# Reading a minibinder's interface with immunity protein Imm1

The target is immunity protein Imm1 from Glycomyces, possibly a single domain of it: MPDPNPQVKVMFRPDHVDEPLRPRTAAELAAVVDSMIADDDFDHSYATVYFTTSRGDGILLGLGVFARKRLGAILYQGDAGEFYTRGEQPSGREVFYSDFGNARFFPPDAEIDAGLVKAALAALWELDGALPANVRWQQWTDTAH

The starting design is an 88-residue helical minibinder: NIKEKIQIIVNHAIQIAKVGLFLIDDVDDEESEKYKKKFKKNLKEADSILERANDSDDEDDLEEILEELIALLIEIIAILEAFLESQQ

Modelled complex:
């Protein structure tokens, strides 16, 4: 019995460990970015997203947000491989986001506008978990990964 | 450098434990609560190990911490496998 919609769970706060967020639409998934930006406790925050496709395949997303500059990045981990967003300008050295105090490192050019992060998440939802083409993607093979 | 290796492995351990918690969230039985507690403990252990590594300047100490972290990762994987088997 196929579920016509993906099922998505999100954690970015400690209380989400017991009760994860469960966005039910593409717009609700994209709005997680807004919630992360609104969270006064974190300037560089990280959400773990577990995206189950309508066929039951699991995709894991790492969602980084730099609230003050309204930038963010996506790590995609699925059967197709591991991909990071690719922006236009490098930030210098590696970008990091705080995952419950643990640093998650992203390529120096991974950051894109937060609006583009939201658009990519919404597109990923509409594509049932496939990599959307509305942002650029890269693989990253340095020794930290 | 050994602190970078510890950071990477902690990231993997935390991620696997979170996957376990996501999968458990769909199950509502008493056995699943035991696994949920184990994954939550694993998250706290990973945080503690990372904090100890960040506080240390001794390479021998850091190598012991790395061995402890690898054992934790193996434990988390074993807990996840046991949970998945319990759901068959």
């Amino acid at each position: 019995m196929p579920d016509p919609n993906p099922q998505v769970k999100v954690m970015f706060r400690p209380d989400h460990v017991d009760e994860p967020l469960r966005p039910r639409t593409a717009a609700e998934l994209a709005a997680v970015v807004d919630s992360m930006i609104a969270d006064d406790d974190f300037d560089h925050s990280y959400a773990t997203v577990y995206f189950t496709t309508s066929r039951g395949d699991g995709i894991l997303l790492g969602l980084g947000v730099f609230a003050r500059k309204r930038l963010g990045a996506i790590l995609y981990q699925g059967d197709a491989g591991e991909f990071y967003t690719r922006g236009e300008q490098p930030s210098g050295r590696e970008v990091f986001y705080s995952d419950f105090g643990n640093a998650r490192f992203f390529p120096p050019d991974a950051e894109i506008d937060a609006g583009l992060v939201k658009a990519a998440l919404a597109a990923l939802w509409e594509l049932d978990g496939a990599l959307p083409a509305n942002v650029r993607w890269q693989q990253w093979t340095d020794t930290a990964h | 450098n050994i602190k970078e290796k510890i950071q990477i492995i902690v990231n993997h351990a935390i991620q696997i434990a979170k996957v376990g918690l996501f999968l458990i969230d769909d199950v509502d039985d008493e056995e699943s609560e035991k696994y949920k507690k184990k994954f939550k403990k694993n998250l706290k252990e990973a945080d503690s190990i990372l904090e100890r590594a960040n506080d240390s300047d001794d390479e021998d100490d850091l190598e012991e911490i790395l061995e402890e972290l690898i054992a934790l990762l193996i434990e988390i994987i074993a807990i996840l496998e046991a949970f998945l088997e319990s759901q068959q």

The binder lays helix 1 across the target's strands, reaching from K9, M11 and Y50 past T48 and L60 to R104 and the neighboring D99–N102 stretch. Helix 2 adds contacts with target V17, D18 and N102. All structures and binding effects here are model predictions, so experiments could show something different.

Each variant is compared with the reference, meaning the best design so far. Mutated positions are always the binder's, and the partners they touch are always the target's.

## The flanks and R104

The first variant pairs V10H with L23M. V10 grazes target N102, and L23 rests on Y50. Introducing these mutations lowers the predicted affinity. H10 hydrogen-bonds to N102, but binder I14 loses that residue, binder N11 loses its bond to the A103 backbone, and M23 hardly reaches Y50. One new bond apparently fails to cover those losses.

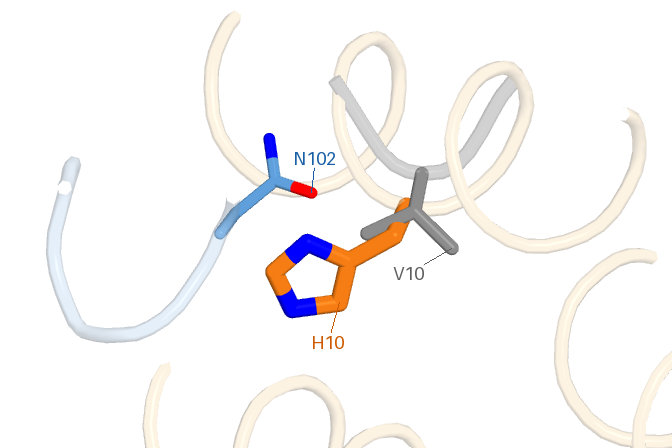
V10H beside target N102, with the old side chain gray, the new one orange and target residues blue. Dashes in these pictures mark polar contacts in a single prediction; the text goes by what most predictions agree on, which may be fewer bonds.

Next come D26Y and D47H. D26 forms salt bridges with target K9 and R22, while D47 only brushes F100. The predicted affinity falls far short of the reference's, and no reliable binding arrangement emerges. Removing a carboxylate from between two basic residues is the likelier cause, though D47H may contribute.

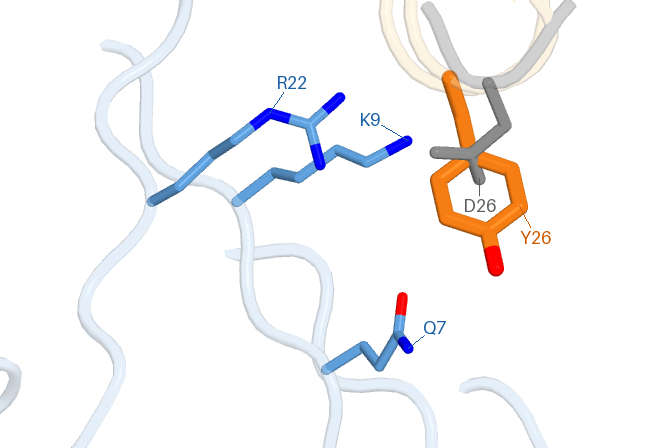
D26Y overlaid on the reference pose, with target Q7, K9 and R22.

Q15E arrives with L50Q. Q15 lies against target L60 and hydrogen-bonds to Q77 and R104, and L50 leans on N102. The computed verdict is beneficial, so both mutations enter the reference. E15 keeps L60 and forms a salt bridge with R104, while Q50 only skims N102. Giving the arginine a charged partner plausibly explains the gain, although neither mutation is tested alone.

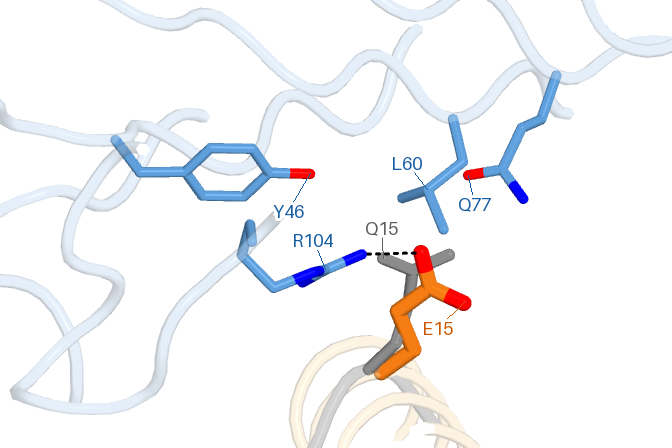
Q15E with target Y46, L60, Q77 and R104.

## The middle of helix 1

I14K, E15H and D26E change three contact points: I14 sits against target N102, E15 against L60 and R104, and D26 pairs with K9. Under these mutations, predicted affinity drops sharply, and the binder cannot be placed with confidence. H15 gives up the negative charge and K14 adds a positive one near R104, so electrostatics may be responsible, but D26E is also a suspect.

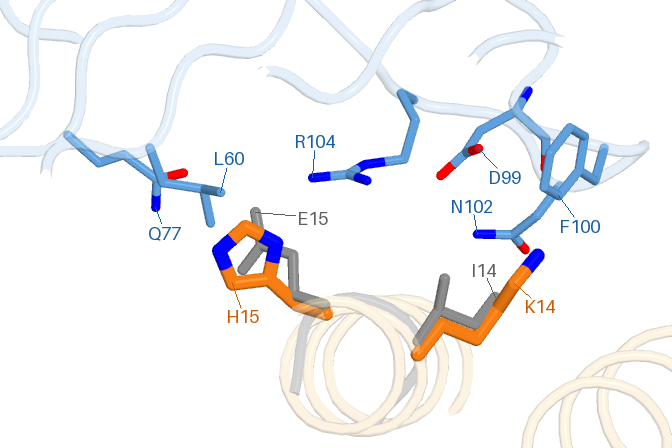
E15H and I14K overlaid on the reference pose, with target L60, Q77, D99, F100, N102 and R104.

Now take E15I, K18E and K40R. E15 pairs with target R104. K18 lies along M11, T48 and F100, hydrogen-bonds to T48 and bridges to D99, while K40 touches V17 and pairs with D18. Modelled target binding is greatly diminished, with no dependable docking geometry. Isoleucine cannot pair with R104, and E18 would face D99 with a like charge, so two salt bridges probably go at once.

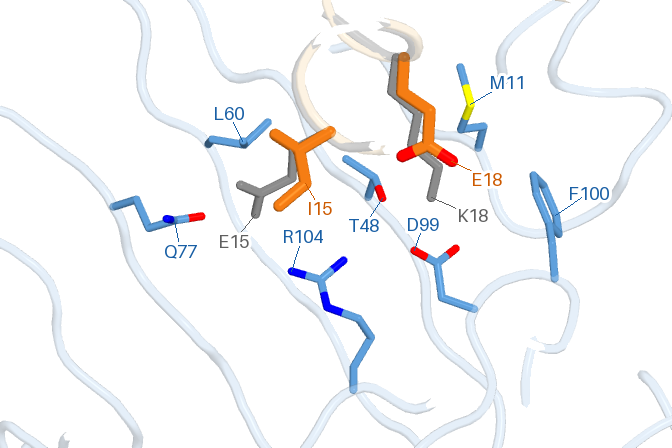
K18E and E15I overlaid on the reference pose, with target M11, T48, L60, Q77, D99, F100 and R104.

The next pair is N11Y and K36R. N11 hydrogen-bonds to target N102 and rests on R104, whereas K36 by now scarcely meets D18. Introducing them cuts predicted affinity severely. R36 remains marginal. Y11 still touches R104, but the N102 bond disappears, as does binder E15's salt bridge. The bulky ring may disturb the way R104 meets its acidic partner.

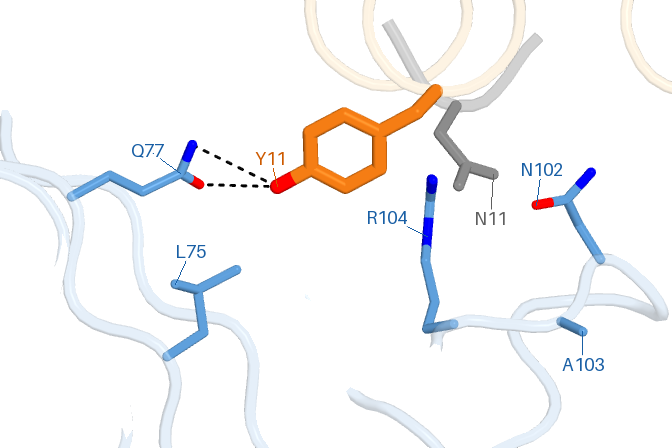
N11Y with target L75, Q77, N102, A103 and R104.

V10T, E15W and Q50T alter two light contacts with target N102, plus the glutamate that engages L60 and R104. The resulting predicted affinity trails the reference's. T10 settles against N102, and T50 grazes G101 and N102. W15 spreads over Y46, T48, L60 and Q77 and hydrogen-bonds to Q77, yet the R104 bridge is gone. Extra surface seems a poor substitute for that charge pair.

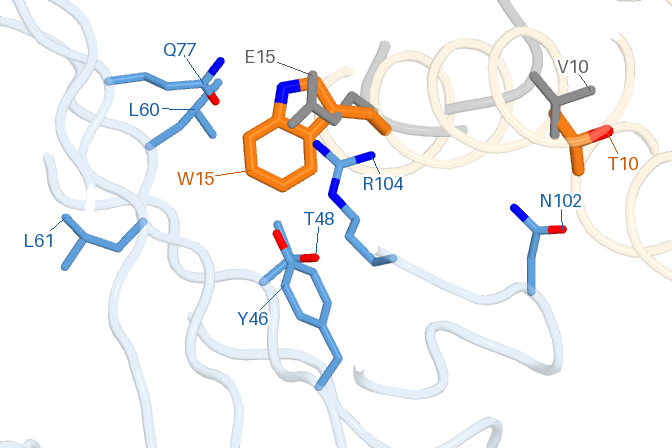
E15W and V10T with target Y46, T48, L60, L61, Q77, N102 and R104.

## The K9 and Y50 patch

F22Y and L23K change adjacent hydrophobic residues. F22 nestles among target K9, V10, M11, T48 and Y50, with a backbone hydrogen bond to K9, and L23 covers Y50. The computed verdict is strongly detrimental, and the complex's arrangement becomes uncertain. Burying a hydroxyl or a charge costs favorable contacts with water, and either could be too expensive here.

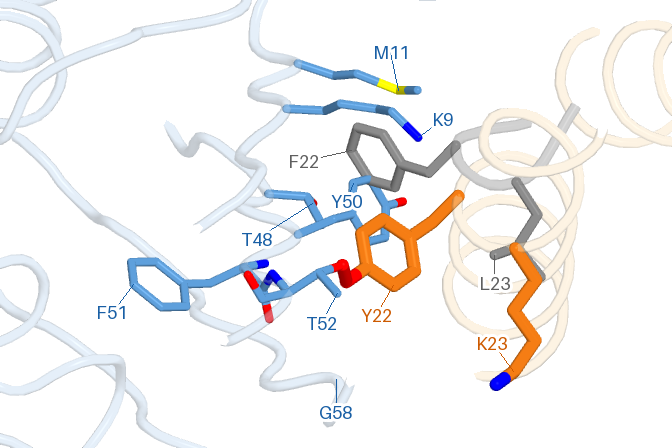
F22Y and L23K with target K9, M11, T48, Y50, F51, T52 and G58.

N11D and D25Y add one carboxylate and remove another. N11 contacts target N102 and R104, while D25 touches P20 and bridges to K9 and R22. Under this pair, predicted affinity goes down. D11 keeps the N102 bond and pairs with R104, and binder Q50 closes on N102. Y25 turns toward D18 and P20, bonding to the V17 and D18 backbone. Its two lost salt bridges may outweigh these gains.

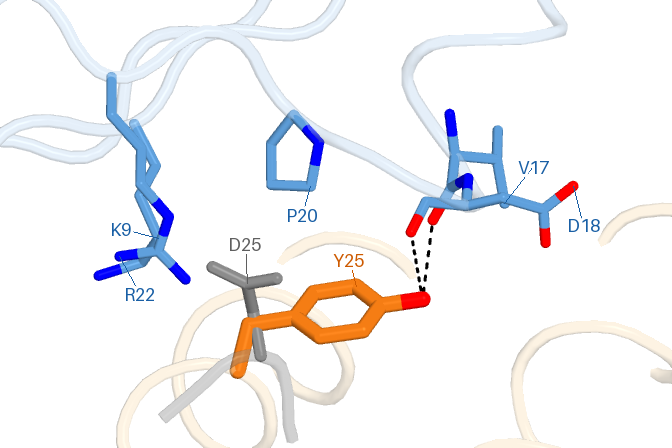
D25Y with target K9, V17, D18, P20 and R22.

E15Q restores the original glutamine in place of R104's salt-bridge partner, while F22I replaces the ring seated between target M11 and Y50. Modelled binding is much diminished. Q15 hydrogen-bonds to T48 and R104 but lacks the charge, and I22 keeps K9, M11 and Y50 while losing target V10 and T48. A weaker polar pairing and a less filled pocket could both contribute.

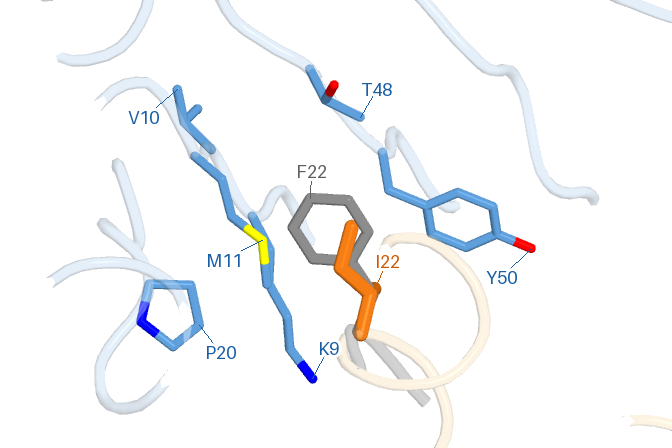
F22I with target K9, V10, M11, P20, T48 and Y50.

## The target's tail and the adjoining sheet

E4S and Q7R sit near the binder's N-terminus. E4 just reaches target A144 and H145, and Q7 hydrogen-bonds to N102 and the A103 backbone. Introducing the pair raises predicted affinity, and both are carried forward. S4 and R7 each bond to the H145 backbone. R7 also lies against F105 and H145 and forms a salt bridge with D142, while binder Q50 tightens against N102. Long, cationic arginine seems well suited to this aromatic and acidic corner, though serine may share the credit.

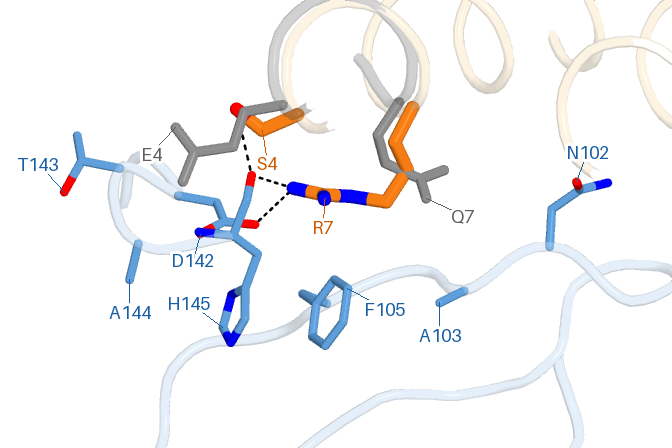
Q7R and E4S with target N102, A103, F105 and D142–H145.

K18H and K40M replace two lysines: K18 spans target M11, T48 and F100 to reach D99, and K40 touches V17 and pairs with D18. The predicted affinity lags far behind the reference's. H18 retains T48 and F100 but only hydrogen-bonds to D99, and M40 keeps just V17. The binder shifts, and its R7 trades H145 for a bridge to E94. The two lost charge pairs probably helped hold it in register.

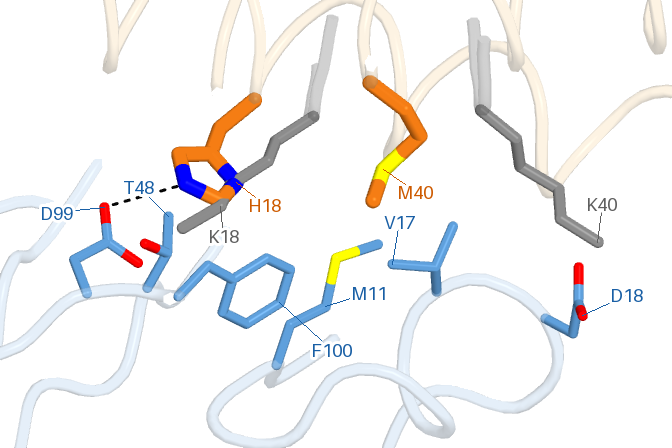
K18H and K40M with target M11, V17, D18, T48, D99 and F100.

N11R and E15Q both face target R104. N11 rests on it and bonds to the A103 backbone, and E15 supplies its counter-charge. The computed verdict is detrimental. R11 makes only glancing contact, Q15 bonds to Q77 instead, and binder R7 lets go of H145. Removing an acid and adding a base beside an arginine is likely unfavorable.

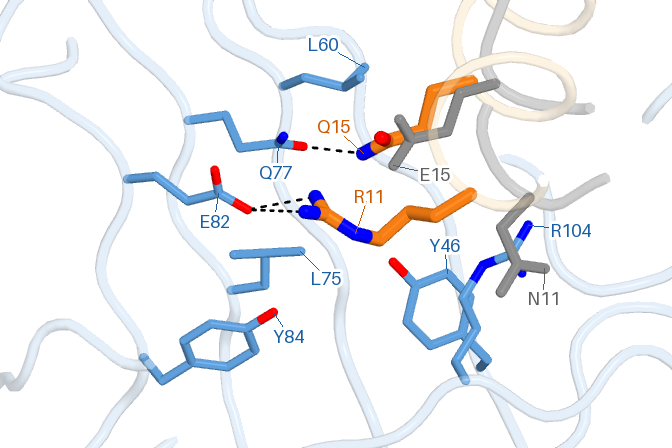
N11R and E15Q with target Y46, L60, L75, Q77, E82, Y84 and R104.

## Beyond the contact face

I8N, D55K and D61E fall in helices 1, 2 and 3, and none of the old residues touches the target consistently in the reference. Under these mutations, predicted affinity holds about steady, so the reference stays. N8 brushes target H145 and the others remain clear, consistent with an essentially unchanged interface.

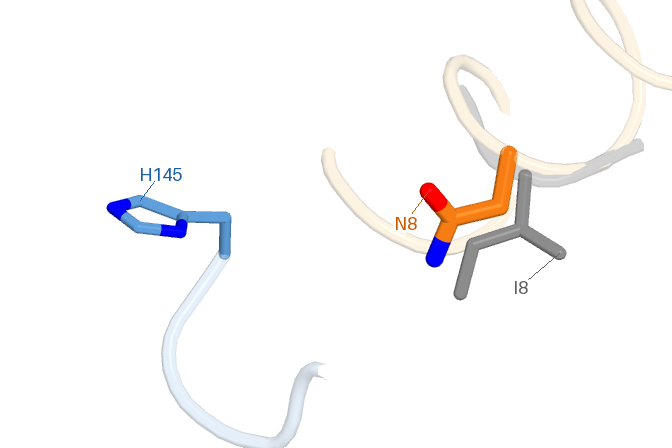
I8N beside target H145.

I9T, I16T and K37E likewise replace residues without lasting target contacts. Modelled binding is enhanced, and all three join the reference. The new side chains also stay off the target, so contacts do not explain the result. An effect on the binder's own helix packing or charge is possible but unproven.

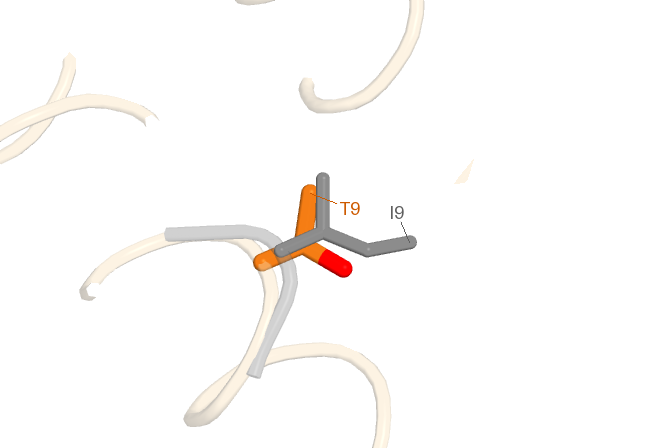
I9T, with no target residue close enough to draw.

## Around target M11 and R22

S4D, F22I and Q50E touch three separate regions. S4 bonds to the target's H145 backbone, F22 fills the pocket at M11, and Q50 now bonds to the N102 backbone. Introducing them greatly reduces predicted affinity. D4 keeps its bond and adds A144, but E50 loses its bond. I22 again misses target V10 and T48, and binder L21 slips off M11. The recurring loss suggests that isoleucine underfills the pocket, though other mutations accompany it both times.

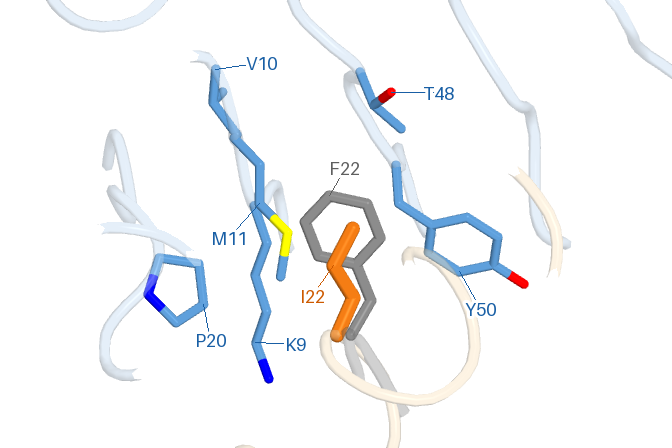
F22I with target K9, V10, M11, P20, T48 and Y50.

E15H and F22L replace the acid paired with target R104 and the ring between M11 and Y50. The predicted affinity ends up far below the reference's. H15 hardly engages L60, Q77 or R104. L22 touches M11, P20 and Y50 but no longer rests against K9, V10 or T48, and binder R7 loses its D142 bridge. Leucine appears unable to match the reach of a flat ring, and the missing charge probably compounds that.

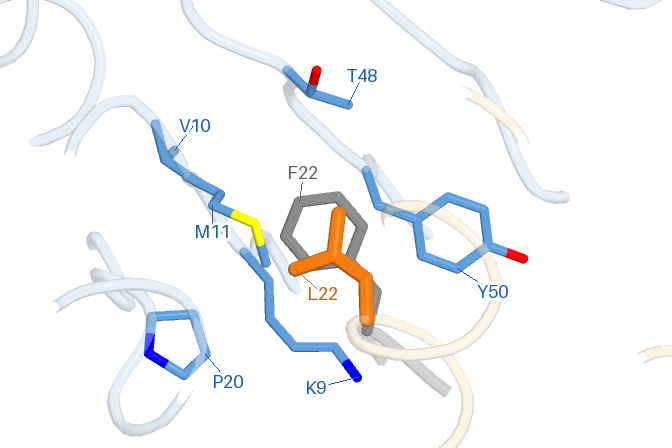
F22L with target K9, V10, M11, P20, T48 and Y50.

D25E and D26E each lengthen an acid by one methylene. D25 touches target K9 and P20 and bridges to R22, while D26 bridges to both K9 and R22. The computed verdict is heavily detrimental. E25 pairs with both basic residues, E26 keeps only K9, and binder R7 loses its backbone bond to N102. These modest changes do not fully explain so large a drop, though longer side chains cost more to immobilize.

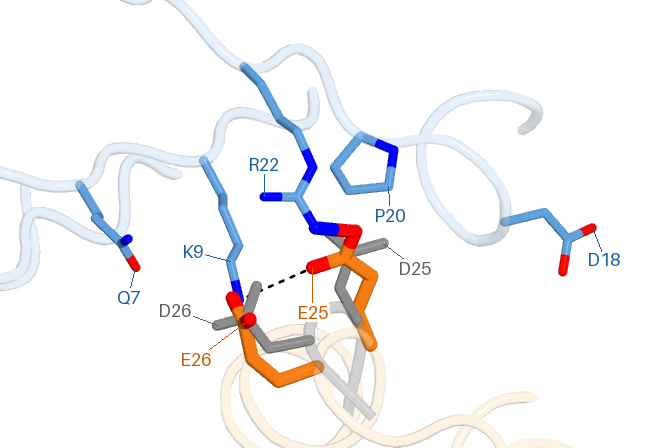
D25E and D26E with target Q7, K9, D18, P20 and R22.

R7K, K18F and F22L replace three well-connected residues. R7 engages target F105, D142 and H145, K18 reaches past F100 to D99, and F22 occupies the M11 pocket. Under this combination, predicted affinity plunges, and no trustworthy complex is obtained. F18 cannot pair with D99, L22 is smaller than the ring, and lysine offers fewer hydrogen-bond donors than arginine, so any of them could be responsible.

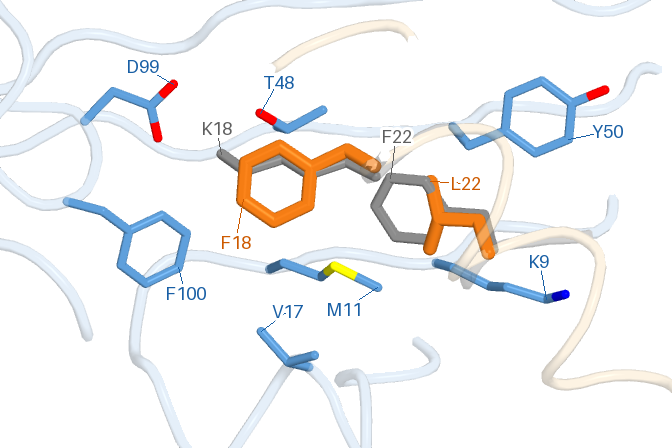
F22L and K18F overlaid on the reference pose, with target K9, M11, V17, T48, Y50, D99 and F100.

## What Imm1 asks of a binder

The best design carries E4S, Q7R, I9T, Q15E, I16T, K37E and L50Q. It has a confidently modelled interface and is predicted to bind far better than the start: NIKSKIRITVNHAIETAKVGLFLIDDVDDEESEKYKEKFKKNLKEADSIQERANDSDDEDDLEEILEELIALLIEIIAILEAFLESQQ

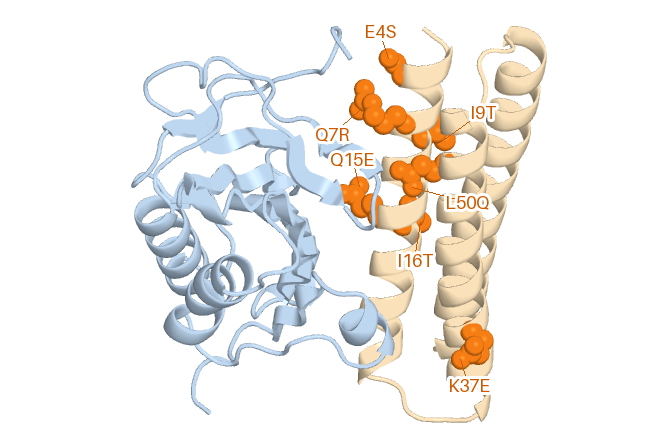
The final complex, with the target pale blue, the binder pale orange and side chains that differ from the start as orange spheres.

Because mutations always come in groups, the preferences at single positions are inferences. The predictions favor a hydrophobic center, with binder F22 filling the pocket at target M11 and Y50, supported by V19, L21 and L23. Around it they favor complementary charges: binder R7 for target D142, E15 for R104, K18 for D99, K40 for D18, and the short acids D25 and D26 for K9 and R22. Neutral polar residues complete the edge, with binder S4 at the target's H145 backbone and N11 and Q50 near N102.

The predictions argue against aliphatic or hydroxylated replacements for F22, loss of charge at binder positions 15 and 18, bulky residues at 11, and lengthening or neutralizing the aspartates at 25 and 26. Above all, they disfavor trading a well-placed salt bridge for more contact area.